Side-chain swaps in a minibinder against a Chitinimonas thioesterase domain

The target is a putative thioesterase domain-containing protein from Chitinimonas.

Target sequence: MQKDWQTLLHASIPLAQAMQVRVQAQPDGRLALTVPLAPNRNDKGTGFGGSLATLATLAGWVETQRQLDQAGLGEGVEIVIQRGETEYLLPAEADFCACVLPLTAEDSERFCRLFARRGLARLTLQVALYCGELLVARFRGDYVAKRADGT

Starting binder: SGEDAKRELRRLLRRLMRLTRERKSLDPNKDAEPFNAVEEAMFEVAAQIRESKEDLSDEDFHARLAEAAARLRAFLSRLAN

A model of the two together, with the target as the first chain:
């Protein structure tokens, strides 16, 4: 069953609503988080750097949860970003999107195995930001996934 | 010069288009390492394009980016048909 990531994001993170984030499956099976330019523009009319970084942060958050879901470990998980780094390359002059670069099977397996054993694991993800097909920024996020307390 | 900068930008954009085509040919689920290697190359070219901006007016730079985006869109549309 495919999870409704868009509804989850909007319900969990009010800023995602303000940014008008949409979640779309790509032909290659990866998720793309997309926003319209208008509510995410800077004073020059291109993509606001804060919106680019936020969209990438959300993409990594979704991917971290998705990794655990696929391993059957996704119930009762809290995910936070511990560190984010954005490199702005080119102006985003239209609607833009974020796609997480694929993990190797080895890195994915290691993350899920550690989380299963300890209820706490870190995951570093790279996210590419595109305006159309043009790479406009790159993001690296260090995420922490933790099994929620039984309180 | 301005003409040299425009020529270099065009060259870099063509390289980015070639890399985009290569990336489209890879399955990220099977070919993560080669897919990410192409993404790294795209990142390096985009950084060079950013540096070429210093030798162009804002108007010229944005016009060339818009042209490249349109050419990429047209190219990818032809592959889908």

All structures and outcomes here are computed predictions, not experimental measurements.

(1) The starting binder receives E33->R + A46->T, both in helix 2. E33 grazes target T104, and A46 rests on target L89. The variant ranks higher and becomes the parent sequence. R33 lies against target T104 and forms a salt bridge with E106, while T46 reaches target L89, L90 and L135. Charge pairing and fuller hydrophobic contact could each contribute.

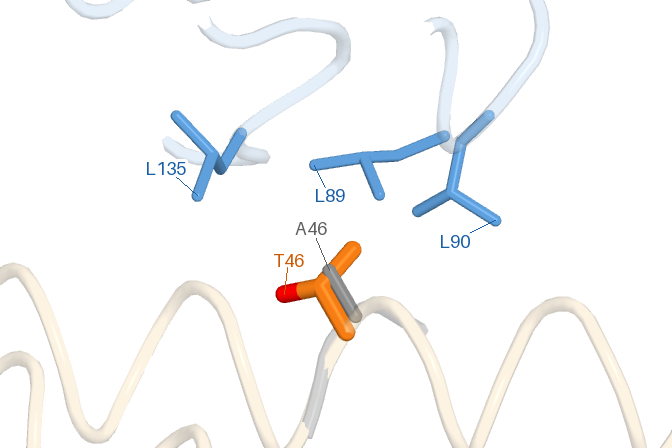
A46->T beside target L89, L90 and L135, with the old side chain gray, the new one orange and target residues blue. In every panel, a dashed line is a polar contact in that particular model; the text goes by what most predictions agree on, which may be fewer bonds.

(2) Next is F35->Y + E39->M + F43->N + H62->R. On the target, F35 contacts R30 and P102, E39 touches L101 and hydrogen-bonds to Y130, F43 covers E87, L89 and R138, and H62 hydrogen-bonds to E93. Predicted affinity is essentially unchanged, and the parent sequence stays. Y35 gains a hydrogen bond to target R30 and R62 a salt bridge with target E93. M39 loses the bond to target Y130, and N43 touches only target L135 and R138, so gains and losses may cancel.

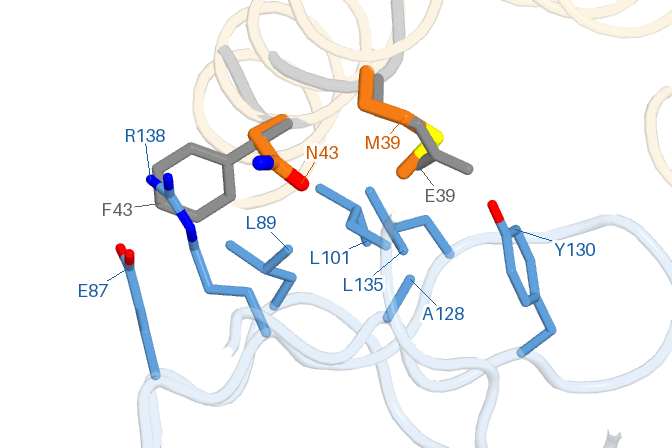
F43->N and E39->M near target L89, L101, Y130 and R138.

(3) In A32->H + N36->L + F43->L + L76->F, A32 starts against target P102 and T104, and N36 against target L101 and P102, hydrogen-bonding to the latter's backbone. F43 covers target E87, L89 and R138, and L76 meets target E133. The set is predicted to be harmless but no improvement, and is not kept. Most contacts survive, which probably explains the tolerance, although L36 loses the hydrogen bond and L43 trades target E87 for L135.

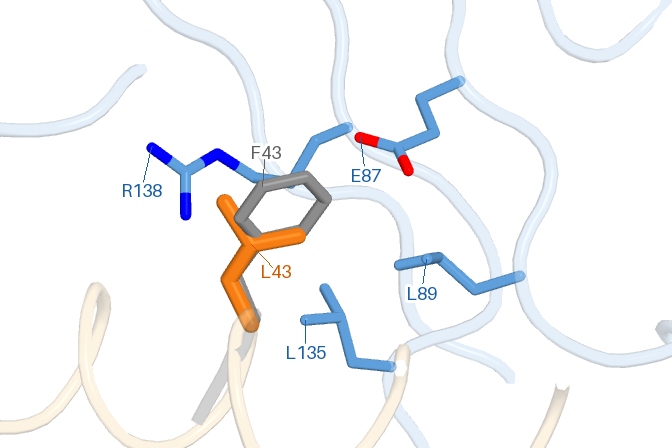
F43->L among target E87, L89, L135 and R138.

(4) R23->I + R33->L + N36->F + L72->H involves all three helices. R23 lies on target Y130, near the like charge of target R30. R33 pairs with target E106, N36 bonds to the target P102 backbone, and L72 contacts target E133. This variant ranks lower. The binder shifts, L33 and F36 find no lasting partner, and the loop at binder P28 and N29 leaves target D28. Losing polar anchors on helix 2 may let it slide.

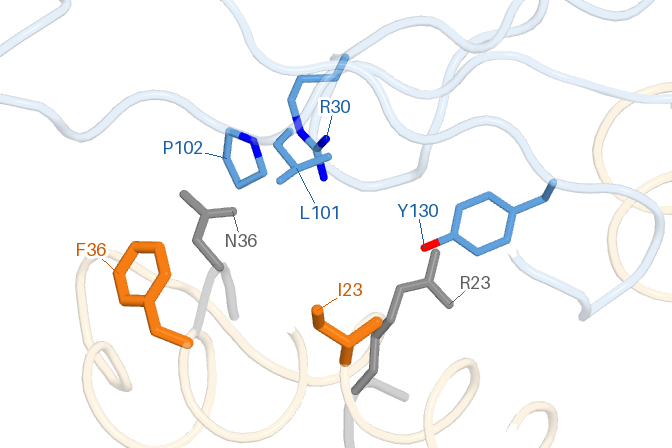
R23->I and N36->F near target R30, L101, P102 and Y130.

(5) R23->F + L65->E replaces the arginine on target Y130 and a helix 3 leucine on target L90. Predicted affinity decreases sharply, and no reliable binding arrangement emerges. A carboxylate should suit the hydrophobic L90 site poorly, but the loss of R23 could matter as well.

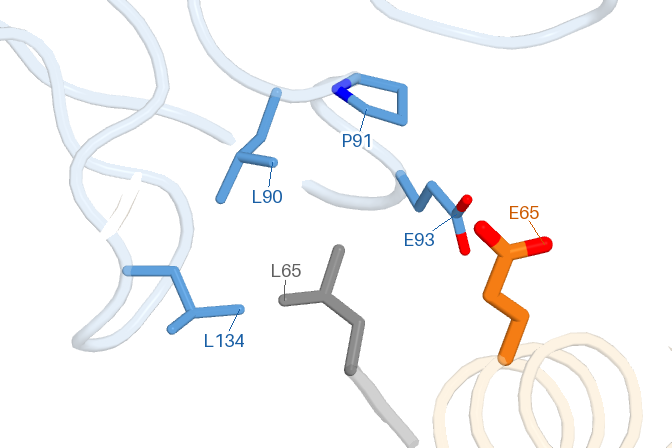
L65->E laid onto the parent pose, near target L90, P91, E93 and L134.

(6) The swaps are L16->Y + A32->I + T46->I + R50->Y. L16 brushes target L134, A32 meets target P102 and T104, and T46 contacts target L89, L90 and L135. R50 pairs with target E87, bonds to the Y88 backbone and lies along L89. Together they are expected to hurt badly. Y16 gains hydrogen bonds to the target backbone at E133 and L135, but Y50 keeps only the contact with target L89, and binder N36 stops packing against target L101 and P102. The lost arginine interactions are a plausible cause.

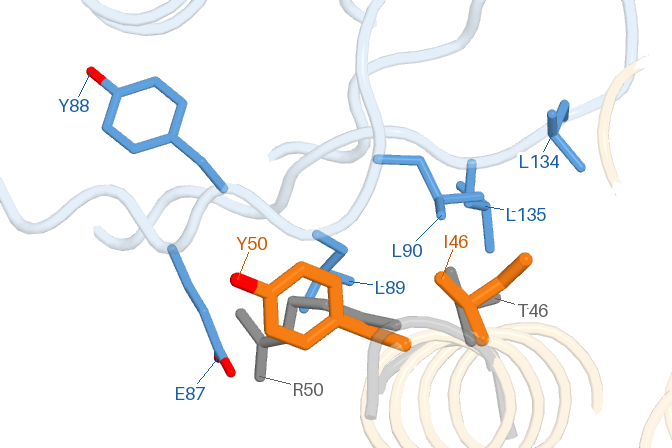
T46->I and R50->Y beside target E87, Y88, L89 and L90.

(7) L16->K + E39->Q + A47->V + F61->Y alters light contacts from L16 to target L134 and from A47 to target L89, along with E39 on target L101 and Y130 and F61 on target L90. The variant ranks far lower and cannot be placed with confidence. No contacts identify the cause, though K16 and Y61 both bring polar groups to hydrophobic positions.

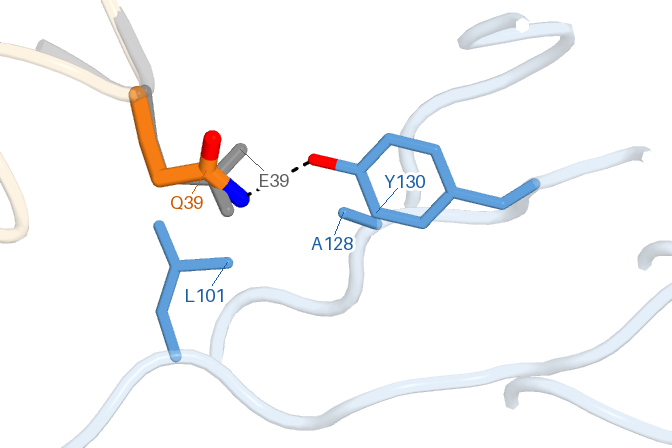
E39->Q near target L101, A128 and Y130.

(8) P28->V + F35->H + E39->N + F43->K changes the loop proline on target D28 and P102, and helix 2 residues on target R30 and P102 (F35), L101 and Y130 (E39), and E87, L89 and R138 (F43). The combination is predicted to be very harmful. The binder moves, N39 only grazes target Y130, and the other new residues make no persistent contact. Since asparagine and leucine were tolerated at 43, a positive charge near target R138 is a likelier problem than loss of the ring.

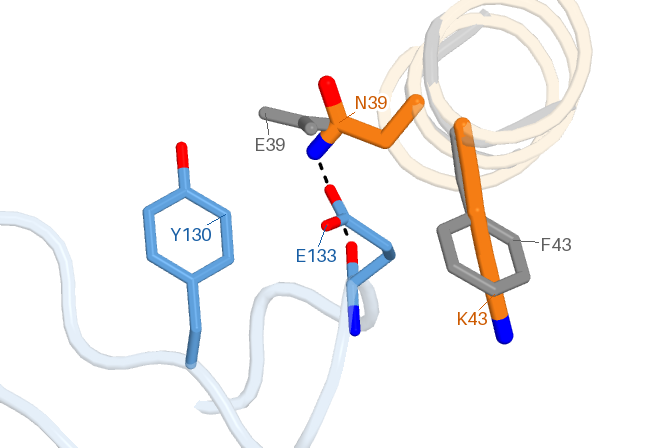
F43->K and E39->N with target Y130 and E133, the old binder laid onto the new pose.

(9) With P28->T + R50->L + L65->Q + L72->V, the contacts at stake are P28 on target D28 and P102, R50 on target E87, Y88 and L89, L65 on target L90, and L72 on target E133. Predicted affinity decreases greatly, leaving no dependable pose. Leucine cannot supply the polar bonds of R50, and glutamine is a poor substitute for the hydrophobic L65, so either may contribute.

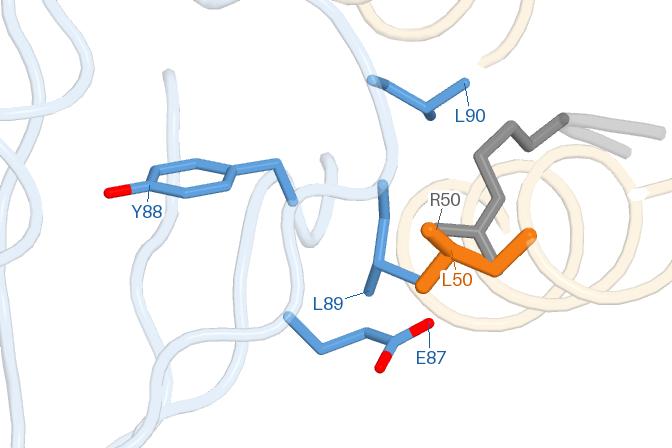
R50->L laid onto the parent pose, beside target E87, Y88, L89 and L90.

(10) N29->D + A32->S + A47->R + R50->E follows. N29 hydrogen-bonds to the target D28 backbone, A32 contacts target P102 and T104, A47 skims target L89, and R50 bonds to target E87 and Y88. The result ranks lower. S32 bonds to the target L103 backbone and R47 takes over the salt bridge with target E87, but D29 and E50 lose their predecessors' polar bonds. Both place negative charge near acidic target residues, which may outweigh the gains.

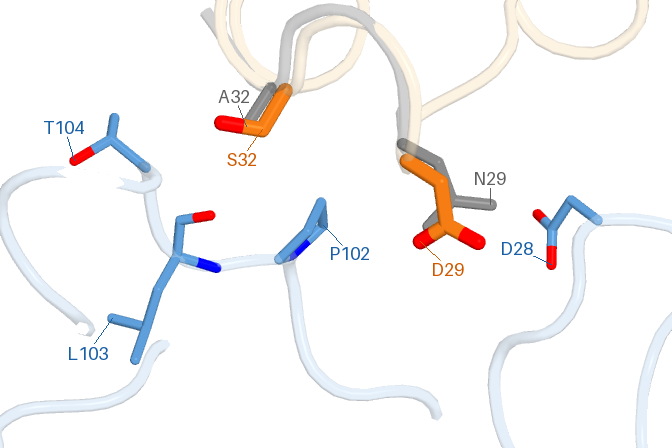
A32->S and N29->D near target D28, P102, L103 and T104.

(11) In A32->T + F35->W + M42->I + H62->R, the outgoing residues contact target P102 and T104 (A32), R30 and P102 (F35), Y130 (M42) and E93 (H62). Predicted affinity increases, and this becomes the parent sequence. T32 and W35 keep the same partners with larger side chains, I42 moves to target L135, and R62 forms a salt bridge with target E93. Binder F43 also reaches target L135. Fuller packing may explain the gain; H62->R also appeared in variant 2 without net benefit.

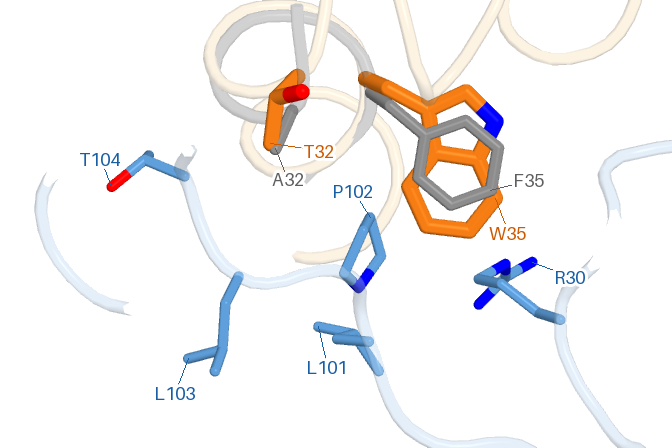
A32->T and F35->W near target R30, P102 and T104.

(12) R23->L + F61->L + L65->P + L76->R acts on R23, now hydrogen-bonded to target Y130, on F61 and L65, both against target L90, and on L76 at target E133. It ranks much lower, with no credible placement on the target. Proline probably disrupts helix 3, though the other swaps may add to the loss.

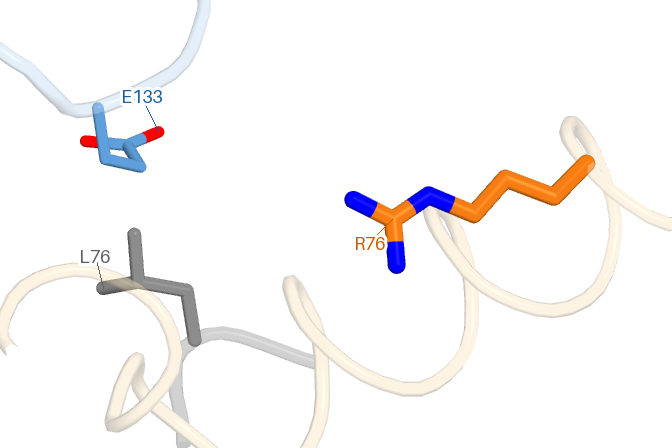
L76->R laid onto the parent pose, beside target E133.

(13) L16->Q + T32->I + T46->I + I49->V exchanges the threonines on target P102 and T104 (T32) and on target L89 and L90 (T46). L16 and I49 lightly touch target L134 and L90, respectively. These swaps are expected to hurt severely, and the binder's position becomes uncertain. As in variant 6, isoleucines at 32 and 46 accompany a change at 16, so crowding and the loss of L16 cannot be told apart.

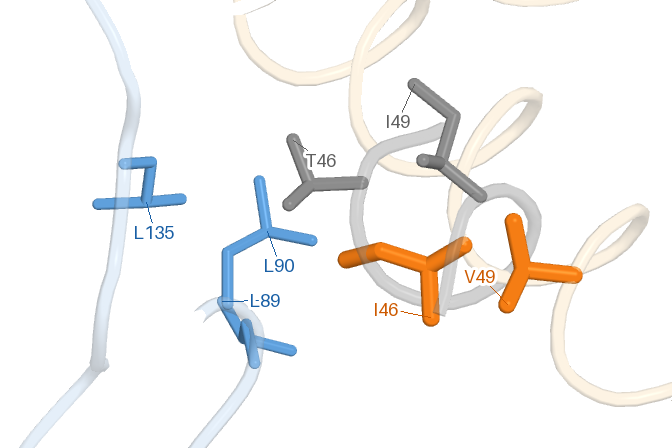
T46->I and I49->V laid onto the parent pose, near target L89, L90 and L135.

(14) L9->A + T32->A + W35->F + S52->T restores the starting residues at 32, on target P102 and T104, and at 35, on target R30 and P102. L9 and S52 have no regular target contact. The variant is predicted to be harmful. A32 and F35 keep the same partners, so the contacts say little about why. The result fits a benefit from the larger side chains, but A9 could also weaken the binder's own fold.

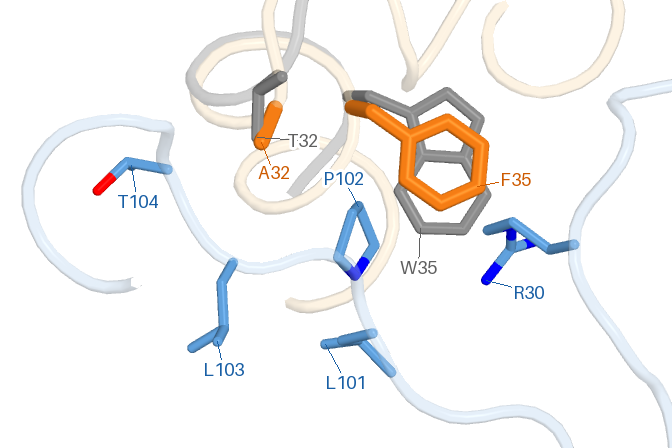
T32->A and W35->F near target R30, P102 and T104.

(15) E40->D + A47->K + E51->D + L72->M changes E40, paired with target R138, A47, grazing target L89, and L72, against target E133. E51 makes no stable target contact. The set is predicted to be helpful and is adopted as the parent sequence. D40 keeps the salt bridge, K47 lies along target L89, and M72 stays on target E133. Binder R73 now pairs with target E133 as binder L76 leaves it. That salt bridge and the lysine's packing are likely contributors.

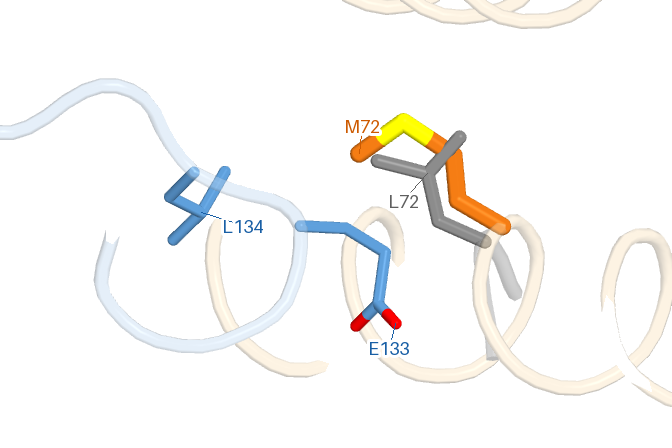
L72->M beside target E133 and L134.

(16) R33->E + K47->R + L65->Y + R73->A replaces the arginines paired with target E106 (R33) and E133 (R73), plus K47 on target L89 and L65 on target L90. Predicted affinity decreases. Both salt bridges disappear, although R47 forms one with target E87. Y65 reaches target L90 and L134, while binder F61 and A69 lose those respective contacts. Lost charge pairing and crowding by tyrosine are both plausible reasons.

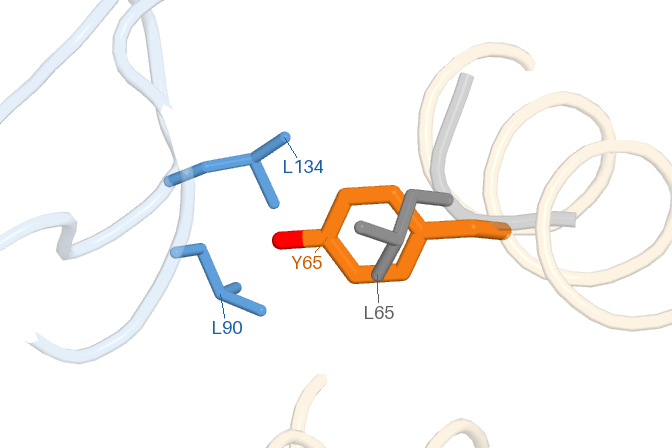
L65->Y beside target L90 and L134.

The best design is variant 15, which combines the swaps of variants 1, 11 and 15. It ranks far higher than the starting binder, and its interface is predicted with confidence.

Final binder: SGEDAKRELRRLLRRLMRLTRERKSLDPNKDTRPWNAVEDAIFEVTKQIRDSKEDLSDEDFRARLAEAAARMRAFLSRLAN

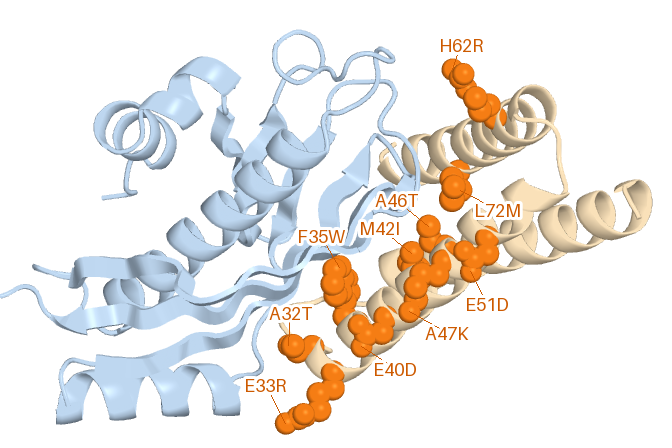
The final complex, with the target pale blue, the binder pale orange and side chains that differ from the start as orange spheres.

The predictions favor a binder that covers this target's exposed hydrophobic residues and pairs with the charges around them, although no swap was tested alone. Helix 2 carries most of the interface. Its I42, F43, T46 and K47 cover the patch formed by target L89, L90 and L135, joined at L90 by F61 and L65 from helix 3. Toward target R30, L101, P102 and T104, the preferred residues are threonine at 32, a large aromatic at 35 and asparagine at 36.

The favored charges are arginines at binder 33, 50, 62 and 73, facing target E106, E87, E93 and E133, and an acid at 40, facing target R138. Binder R23 and E39 hydrogen-bond to target Y130, while P28 and N29 hold the loop against target D28.

Every variant replacing binder L16, R23, P28, R33, R50, F61 or L65 ranks lower, so these are best retained. Position 43 is more forgiving, accepting leucine or asparagine in the combinations tried. The predictions argue against acids facing target D28, E87 or E106, lysine near target R138, polar residues or proline at binder 65, and paired isoleucines at binder 32 and 46.